# Mutating a minibinder against a DUF3181 family protein

The target was a DUF3181 family protein from Cyanophyceae.

Target sequence: MSYSAPIEAIESLAANIGEAVYMDVAKWHLYLNDAKLHTLVAQRLYPIVEDDRISTSEINRVLQDIPIPLGAGRQQVPLLALIPETCINSLIRVLEDFQESF

Starting binder: GLEEDLEEIEKAKSEEELKRKAKEILEKKFKELGEDMEVYFGENNFDIHLKLGNITAVLKIPDNDFRLIKRRIKERIEELSQ

All structures and effects on binding were computed predictions, not measurements.

## Step 1: Asn54→Asp/Leu59→Val

The binder's loop residue Asn54 grazed target Pro69, while Leu59, in strand 3, packed against target Trp28 and Leu30. The double mutant was predicted to outperform the starting design and became the baseline. Asp54 still only grazed Pro69, and Val59 kept Trp28 but lost Leu30. These contacts did not explain the gain, and neither mutation could be credited alone.

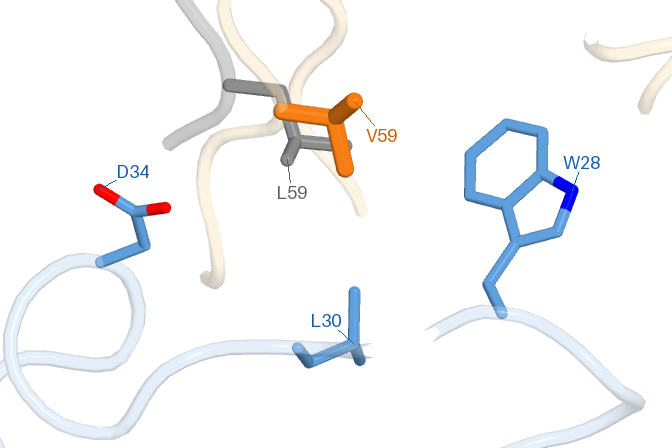
Leu59→Val beside target Trp28, Leu30 and Asp34, with the old side chain in gray, the new one in orange and target residues in blue. Dashes in these pictures mark polar contacts in a single prediction; the description keeps to bonds found in a majority of the models.

## Step 2: Leu26→Val/Arg76→Gln

Binder Leu26 (helix 2) and Arg76 (helix 3) both packed against target Trp28, and the backbone of Arg76 also hydrogen-bonded to it. Predicted binding fell sharply, and the baseline stayed. The variant could not be placed reliably on the target. Shortening two side chains around the same indole ring may have left it poorly enclosed.

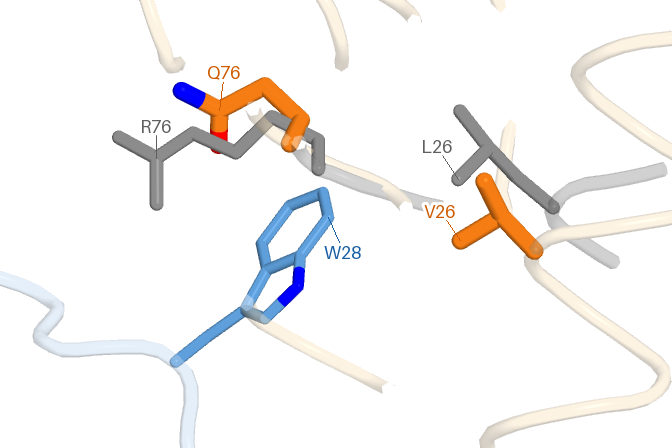
Arg76→Gln and Leu26→Val around target Trp28.

## Step 3: Thr56→Tyr

Thr56, in binder strand 3, made only glancing contact with target Asp34 and Ala35. The variant was expected to bind far more weakly than the baseline and was dropped. No dependable binding mode emerged. With so little direct contact at stake, the cause was unclear, though a bulky ring might have disturbed the strand.

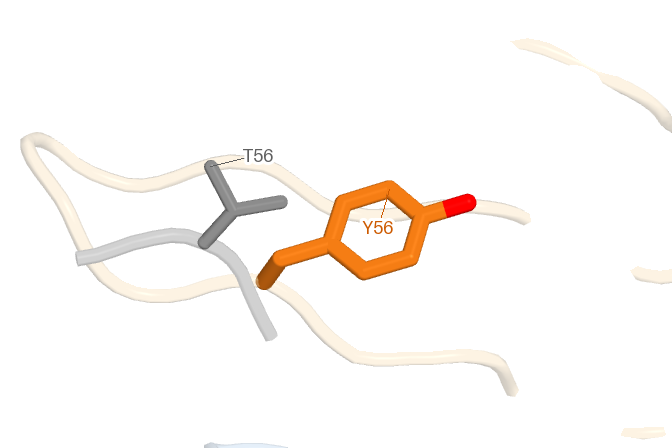
Thr56→Tyr, with no target residue near enough to be drawn.

## Step 4: Leu52→Phe

Leu52, in binder strand 2, just reached target Val25, Leu30, Pro69 and Leu70. Under this mutation the modelled interface became stronger, and Phe52 joined the baseline. The ring packed against Leu30 and Leu70, while binder Ile55 gained contact with target Ile68. The larger side chain probably filled a hydrophobic hollow that leucine had left partly empty.

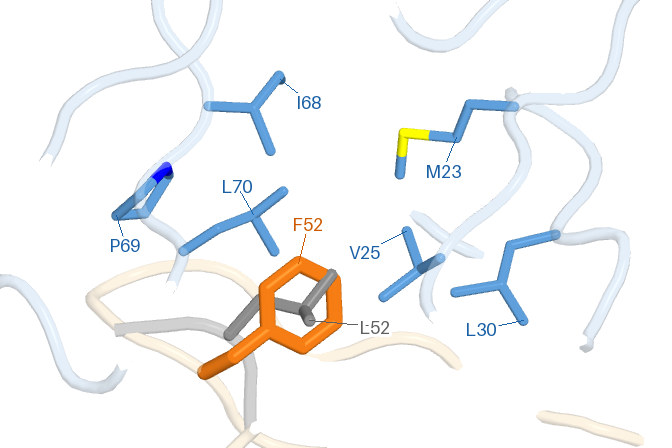
Leu52→Phe among target Met23, Val25, Leu30, Ile68, Pro69 and Leu70.

## Step 5: Gly53→Met/Gln82→Ser

Binder loop residue Gly53 brushed target Pro69, and the terminal Gln82 hydrogen-bonded through its backbone to target Lys27. When both were replaced, predicted binding declined steeply, so neither change was kept. Met53 packed against target Pro69, Ala72 and Gly73, and Ser82 retained the Lys27 bond. However, binder Glu35 lost target Leu70, and Arg76 lost its bond to target Trp28. The new packing may have come at the expense of the wider fit.

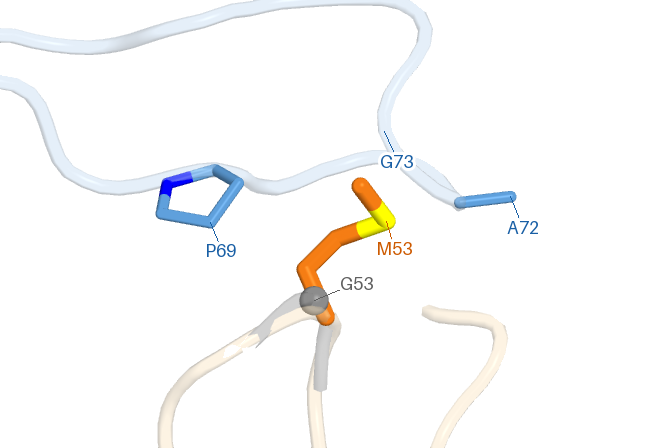
Gly53→Met beside target Pro69, Ala72 and Gly73.

## Step 6: Thr56→Val/Glu79→Phe

Binder Thr56 lay at the fringe of target Asp34, Ala35 and Lys36, and Glu79, in helix 3, grazed target Lys27 and Trp28. The pair underperformed the baseline in the prediction and was set aside. Val56 remained peripheral, while Phe79 packed against Lys27. Despite some new contacts elsewhere, binder Leu26 no longer packed on Trp28, Arg76 lost its hydrogen bond there, and Phe52 lost target Leu70. These losses plausibly outweighed the gains.

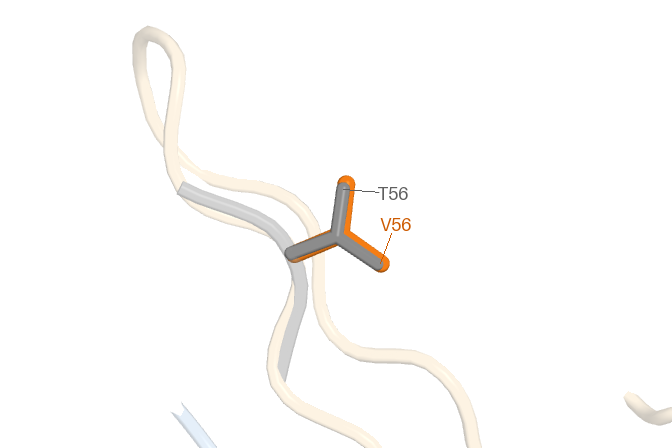
Thr56→Val, with no target residue within drawing range.

## Step 7: Asp54→Tyr/Val58→Tyr

Binder Asp54 skimmed target Pro69, and Val58, in strand 3, shared a backbone hydrogen bond with target Asp34. Computed binding was essentially unchanged, and the baseline was retained. Tyr54 packed on Pro69 and hydrogen-bonded to the backbone of target Pro67. Tyr58 preserved the Asp34 bond and leaned on target Lys36. Both sites seemed to have room for a ring, but the extra contacts brought no evident benefit.

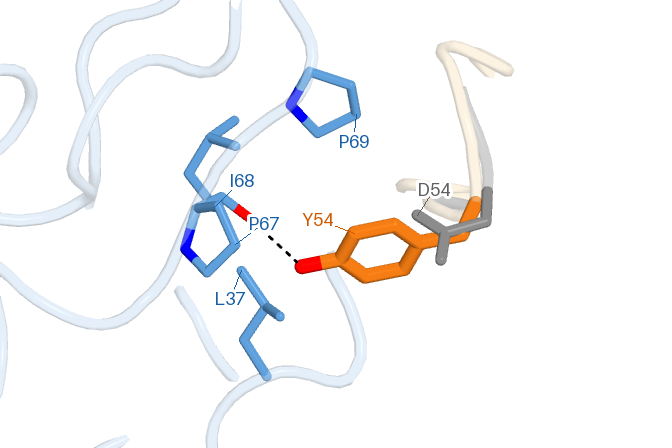
Asp54→Tyr near target Leu37, Pro67, Ile68 and Pro69.

## Step 8: Gly34→His

Gly34, in the binder loop after helix 2, lightly touched target Gly71. The histidine variant was projected to bind much more weakly than the baseline and was discarded. Its position on the target was uncertain. Glycine allows close approach and backbone angles that other residues resist, and either property may have been needed here.

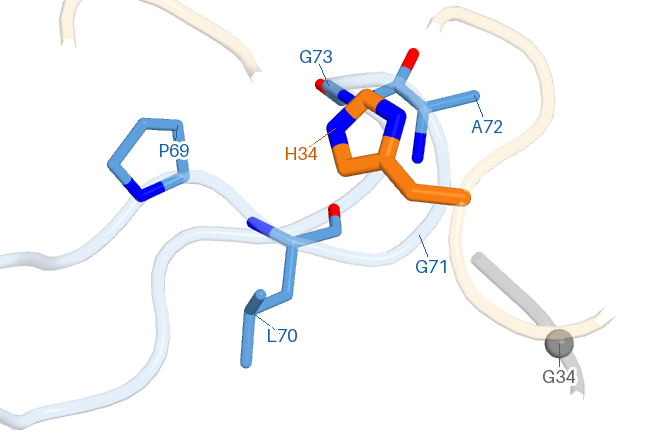
Gly34→His, with the variant laid onto the earlier design's pose, beside target Pro69, Leu70, Gly71, Ala72 and Gly73.

## Step 9: Gly34→Ser/Val58→Leu

Binder Gly34 sat next to target Gly71, and Val58 held the backbone bond to target Asp34. With these mutations the predicted interface became far weaker, and the baseline stood. No trustworthy complex was obtained. Since position 58 had accepted tyrosine in step 7, Ser34 was the likelier cause, although it was not tested alone.

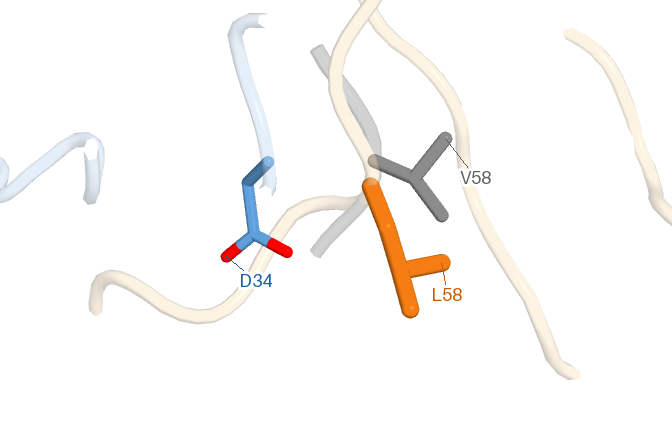
Val58→Leu beside target Asp34.

## Step 10: Arg76→Leu

Binder Arg76 packed against target Trp28 and hydrogen-bonded to it through the backbone. When leucine was introduced, modelled binding declined, and arginine was kept. Leu76 still packed on Trp28, but the hydrogen bond disappeared, as did the contact of binder Ile48 with that ring and the bond from Gln82 to target Lys27. Leucine has the same backbone groups, so the long arginine side chain had probably helped to seat helix 3 against the indole.

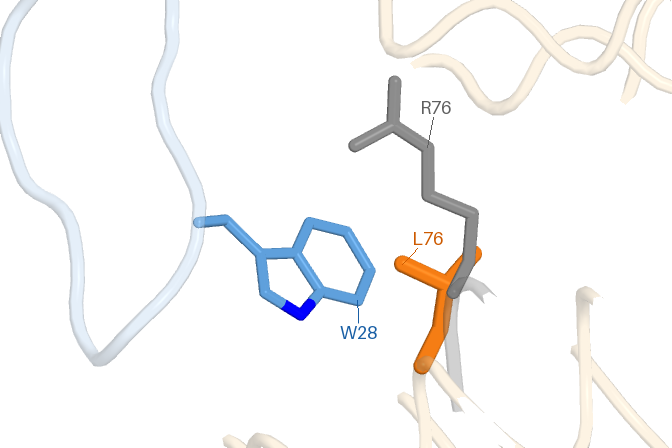
Arg76→Leu against target Trp28.

## Step 11: Ala57→Met/Leu80→Trp

Ala57, in binder strand 3, rested on target Ala35, and Leu80, in helix 3, on target Trp28. The double mutant fell far short of the baseline in predicted binding and was not carried forward. It had no well-defined placement. Both mutations added bulk where the surfaces already met, so either might have crowded the interface.

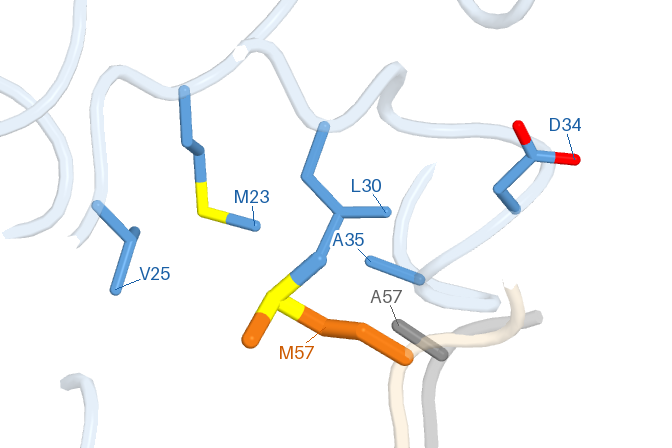
Ala57→Met facing target Met23, Val25, Leu30, Asp34 and Ala35.

## Step 12: Ile55→Trp/Ala57→Lys

In binder strand 3, Ile55 packed against target Leu37, Ile68 and Pro69, and Ala57 against target Ala35. Binding, as computed, was greatly reduced, and the baseline remained. The binder shifted on the target. Trp55 contacted target Met23, Leu30, Ala35, Leu37 and Ile68 and hydrogen-bonded to the Ala35 backbone, while Lys57 reached target Trp28. Binder Leu26 and Phe30 both lost Trp28, suggesting that making room for the larger side chains had pulled helix 2 off that ring.

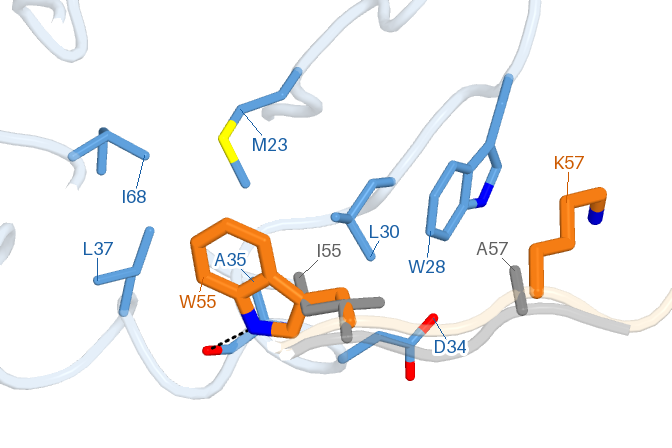
Ile55→Trp and Ala57→Lys, with the old binder laid onto the new pose, among target Met23, Trp28, Leu30, Ala35, Leu37 and Ile68.

## Step 13: Leu50→Val

Leu50, in binder strand 2, packed against target Trp28 and Leu30. The variant was expected to bind on par with the baseline, which kept its leucine. Val50 held on to Trp28 but no longer reached Leu30. That contact seemed dispensable, perhaps because binder Phe52 also covered Leu30.

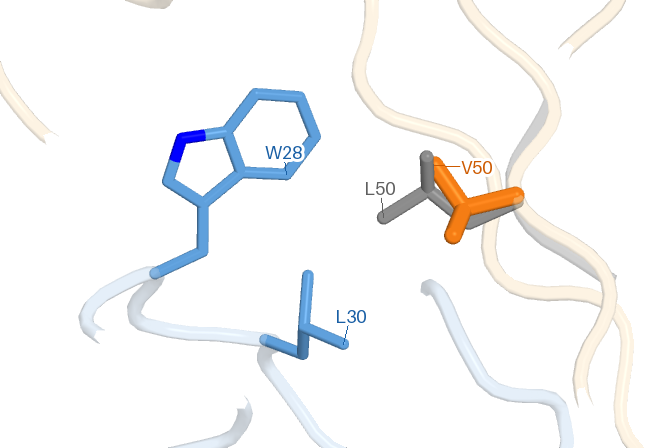
Leu50→Val beside target Trp28 and Leu30.

## Step 14: Glu7→Lys/Glu79→Lys

Glu7, in binder helix 1, had no persistent target contact, and Glu79 grazed target Lys27 and Trp28. Under the two charge reversals the predicted interface became much stronger, and the variant became the baseline. Lys7 stayed clear of the target, and Lys79 only brushed target Ala26, Lys27 and Trp28.

Elsewhere, binder Lys60 formed a salt bridge with target Asp34 and Phe52 gained target Pro69, while a few contacts lapsed, including the bond from Gln82 to Lys27. A more positive binder may have suited this overall acidic target, but the effect appeared indirect and could not be assigned to either lysine.

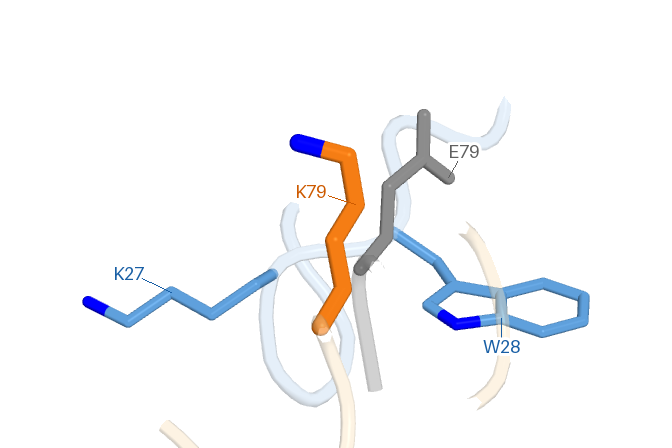
Glu79→Lys near target Lys27 and Trp28.

## Step 15: Phe52→Ile/Asp54→Asn

Binder Phe52 packed against target Leu30, Ile68, Pro69 and Leu70, while Asp54 grazed Pro69. When the pair was introduced, predicted binding dropped steeply, and both changes were rejected. Asn54 remained marginal, and Ile52 only skimmed the hydrophobic patch. The binder also lost the Lys60 salt bridge and the hydrogen bonds from Gly34 to target Ala72 and from Arg76 to target Trp28. In light of step 4, removing the ring was the more probable cause.

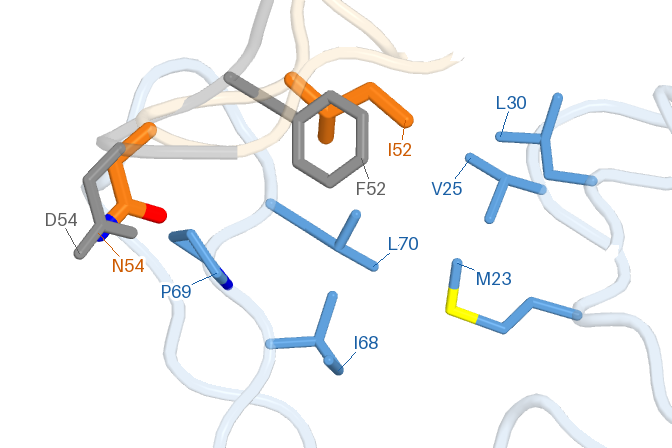
Phe52→Ile and Asp54→Asn, with target Met23, Val25, Leu30, Ile68, Pro69 and Leu70.

## Step 16: Ala57→Ile

Binder Ala57 packed against target Leu30 and Ala35. The mutant was predicted to perform far below the baseline, so alanine stayed. Ile57 kept both contacts and added target Asp34, but binder Ile55 lost target Leu37 and the salt bridge from Lys60 to Asp34 broke. The branched side chain probably wedged strand 3 outward, consistent with the methionine and lysine variants at this site.

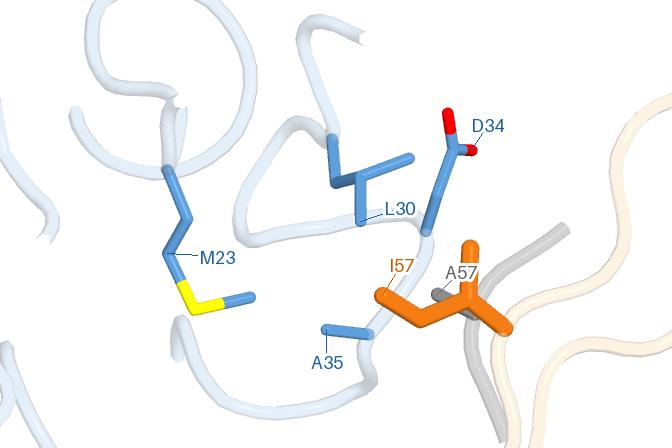
Ala57→Ile facing target Met23, Leu30, Asp34 and Ala35.

## Step 17: Gly34→Ser/Phe52→Arg

Binder Gly34 shared a backbone hydrogen bond with target Ala72, and Phe52 covered target Leu30 and Ile68 through Leu70. Modelled binding was severely reduced, leaving the baseline in place. No reliable arrangement of the two chains was found. Arginine would have put a charge into a hydrophobic hollow, and serine may have strained the loop, so either could have been responsible.

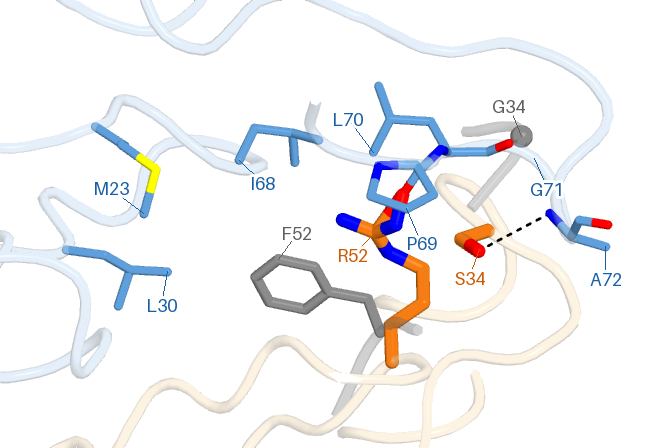
Phe52→Arg and Gly34→Ser, with target Met23, Leu30 and the Ile68–Ala72 loop.

## Step 18: Met37→Gly

Binder loop residue Met37 made slight contact with target Val25 and Leu70. The variant was expected to bind far more weakly than the baseline and was not adopted. It could not be positioned with any certainty. Such light contacts hardly explained the loss, but glycine may have loosened the loop that presented binder Gly34 and Glu35.

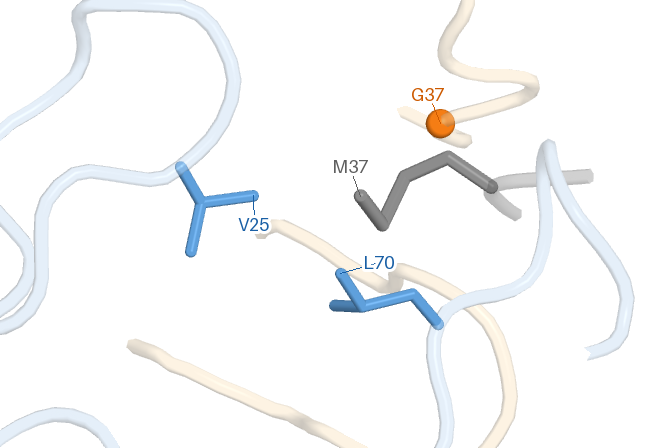
Met37→Gly beside target Val25 and Leu70.

## The final design

The best design came from step 14 and carried Glu7→Lys/Leu52→Phe/Asn54→Asp/Leu59→Val/Glu79→Lys. It was predicted to bind far better than the starting design, with a confidently modelled interface.

Final binder: GLEEDLKEIEKAKSEEELKRKAKEILEKKFKELGEDMEVYFGENNFDIHLKFGDITAVVKIPDNDFRLIKRRIKERIEKLSQ

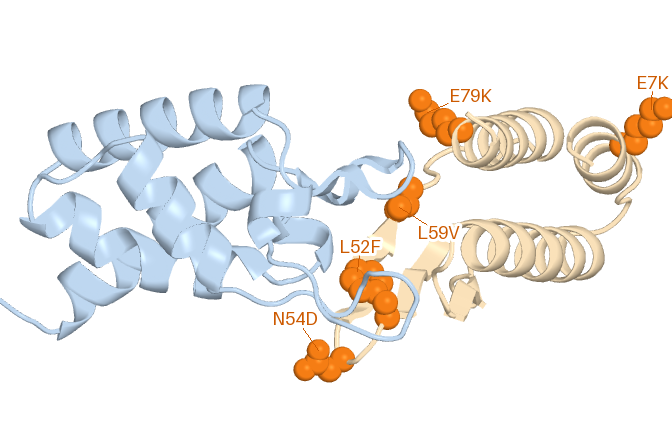
The final complex, with the target in pale blue, the binder in pale orange and the side chains that differ from the start as orange spheres.

## What the target wanted from a binder

The predictions favored enclosing target Trp28 with the hydrophobic side chains of binder Leu26, Phe30, Ile48, Leu50, Val59 and Leu80, together with the long Arg76. Valine sufficed at position 50. Against target Leu30 and the Ile68–Leu70 loop, they favored an aromatic ring at binder position 52, with Ile55 alongside covering target Leu37, Ile68 and Pro69.

Close backbone approach also mattered in the models. Binder Ala57 needed to stay small beside the bond from Val58 to target Asp34, which also formed a salt bridge with Lys60. Binder Gly34 bonded to target Ala72, supported by Glu35 at target Leu70 and Gly71. Lysines at binder positions 7 and 79 were favored as a pair.

The predictions argued against enlarging binder Ala57, replacing Gly34 or Phe52, shortening Arg76, stripping the side chain from Met37 or placing tyrosine at position 56. Added bulk tended to be disfavored when it displaced existing contacts, especially those around target Trp28.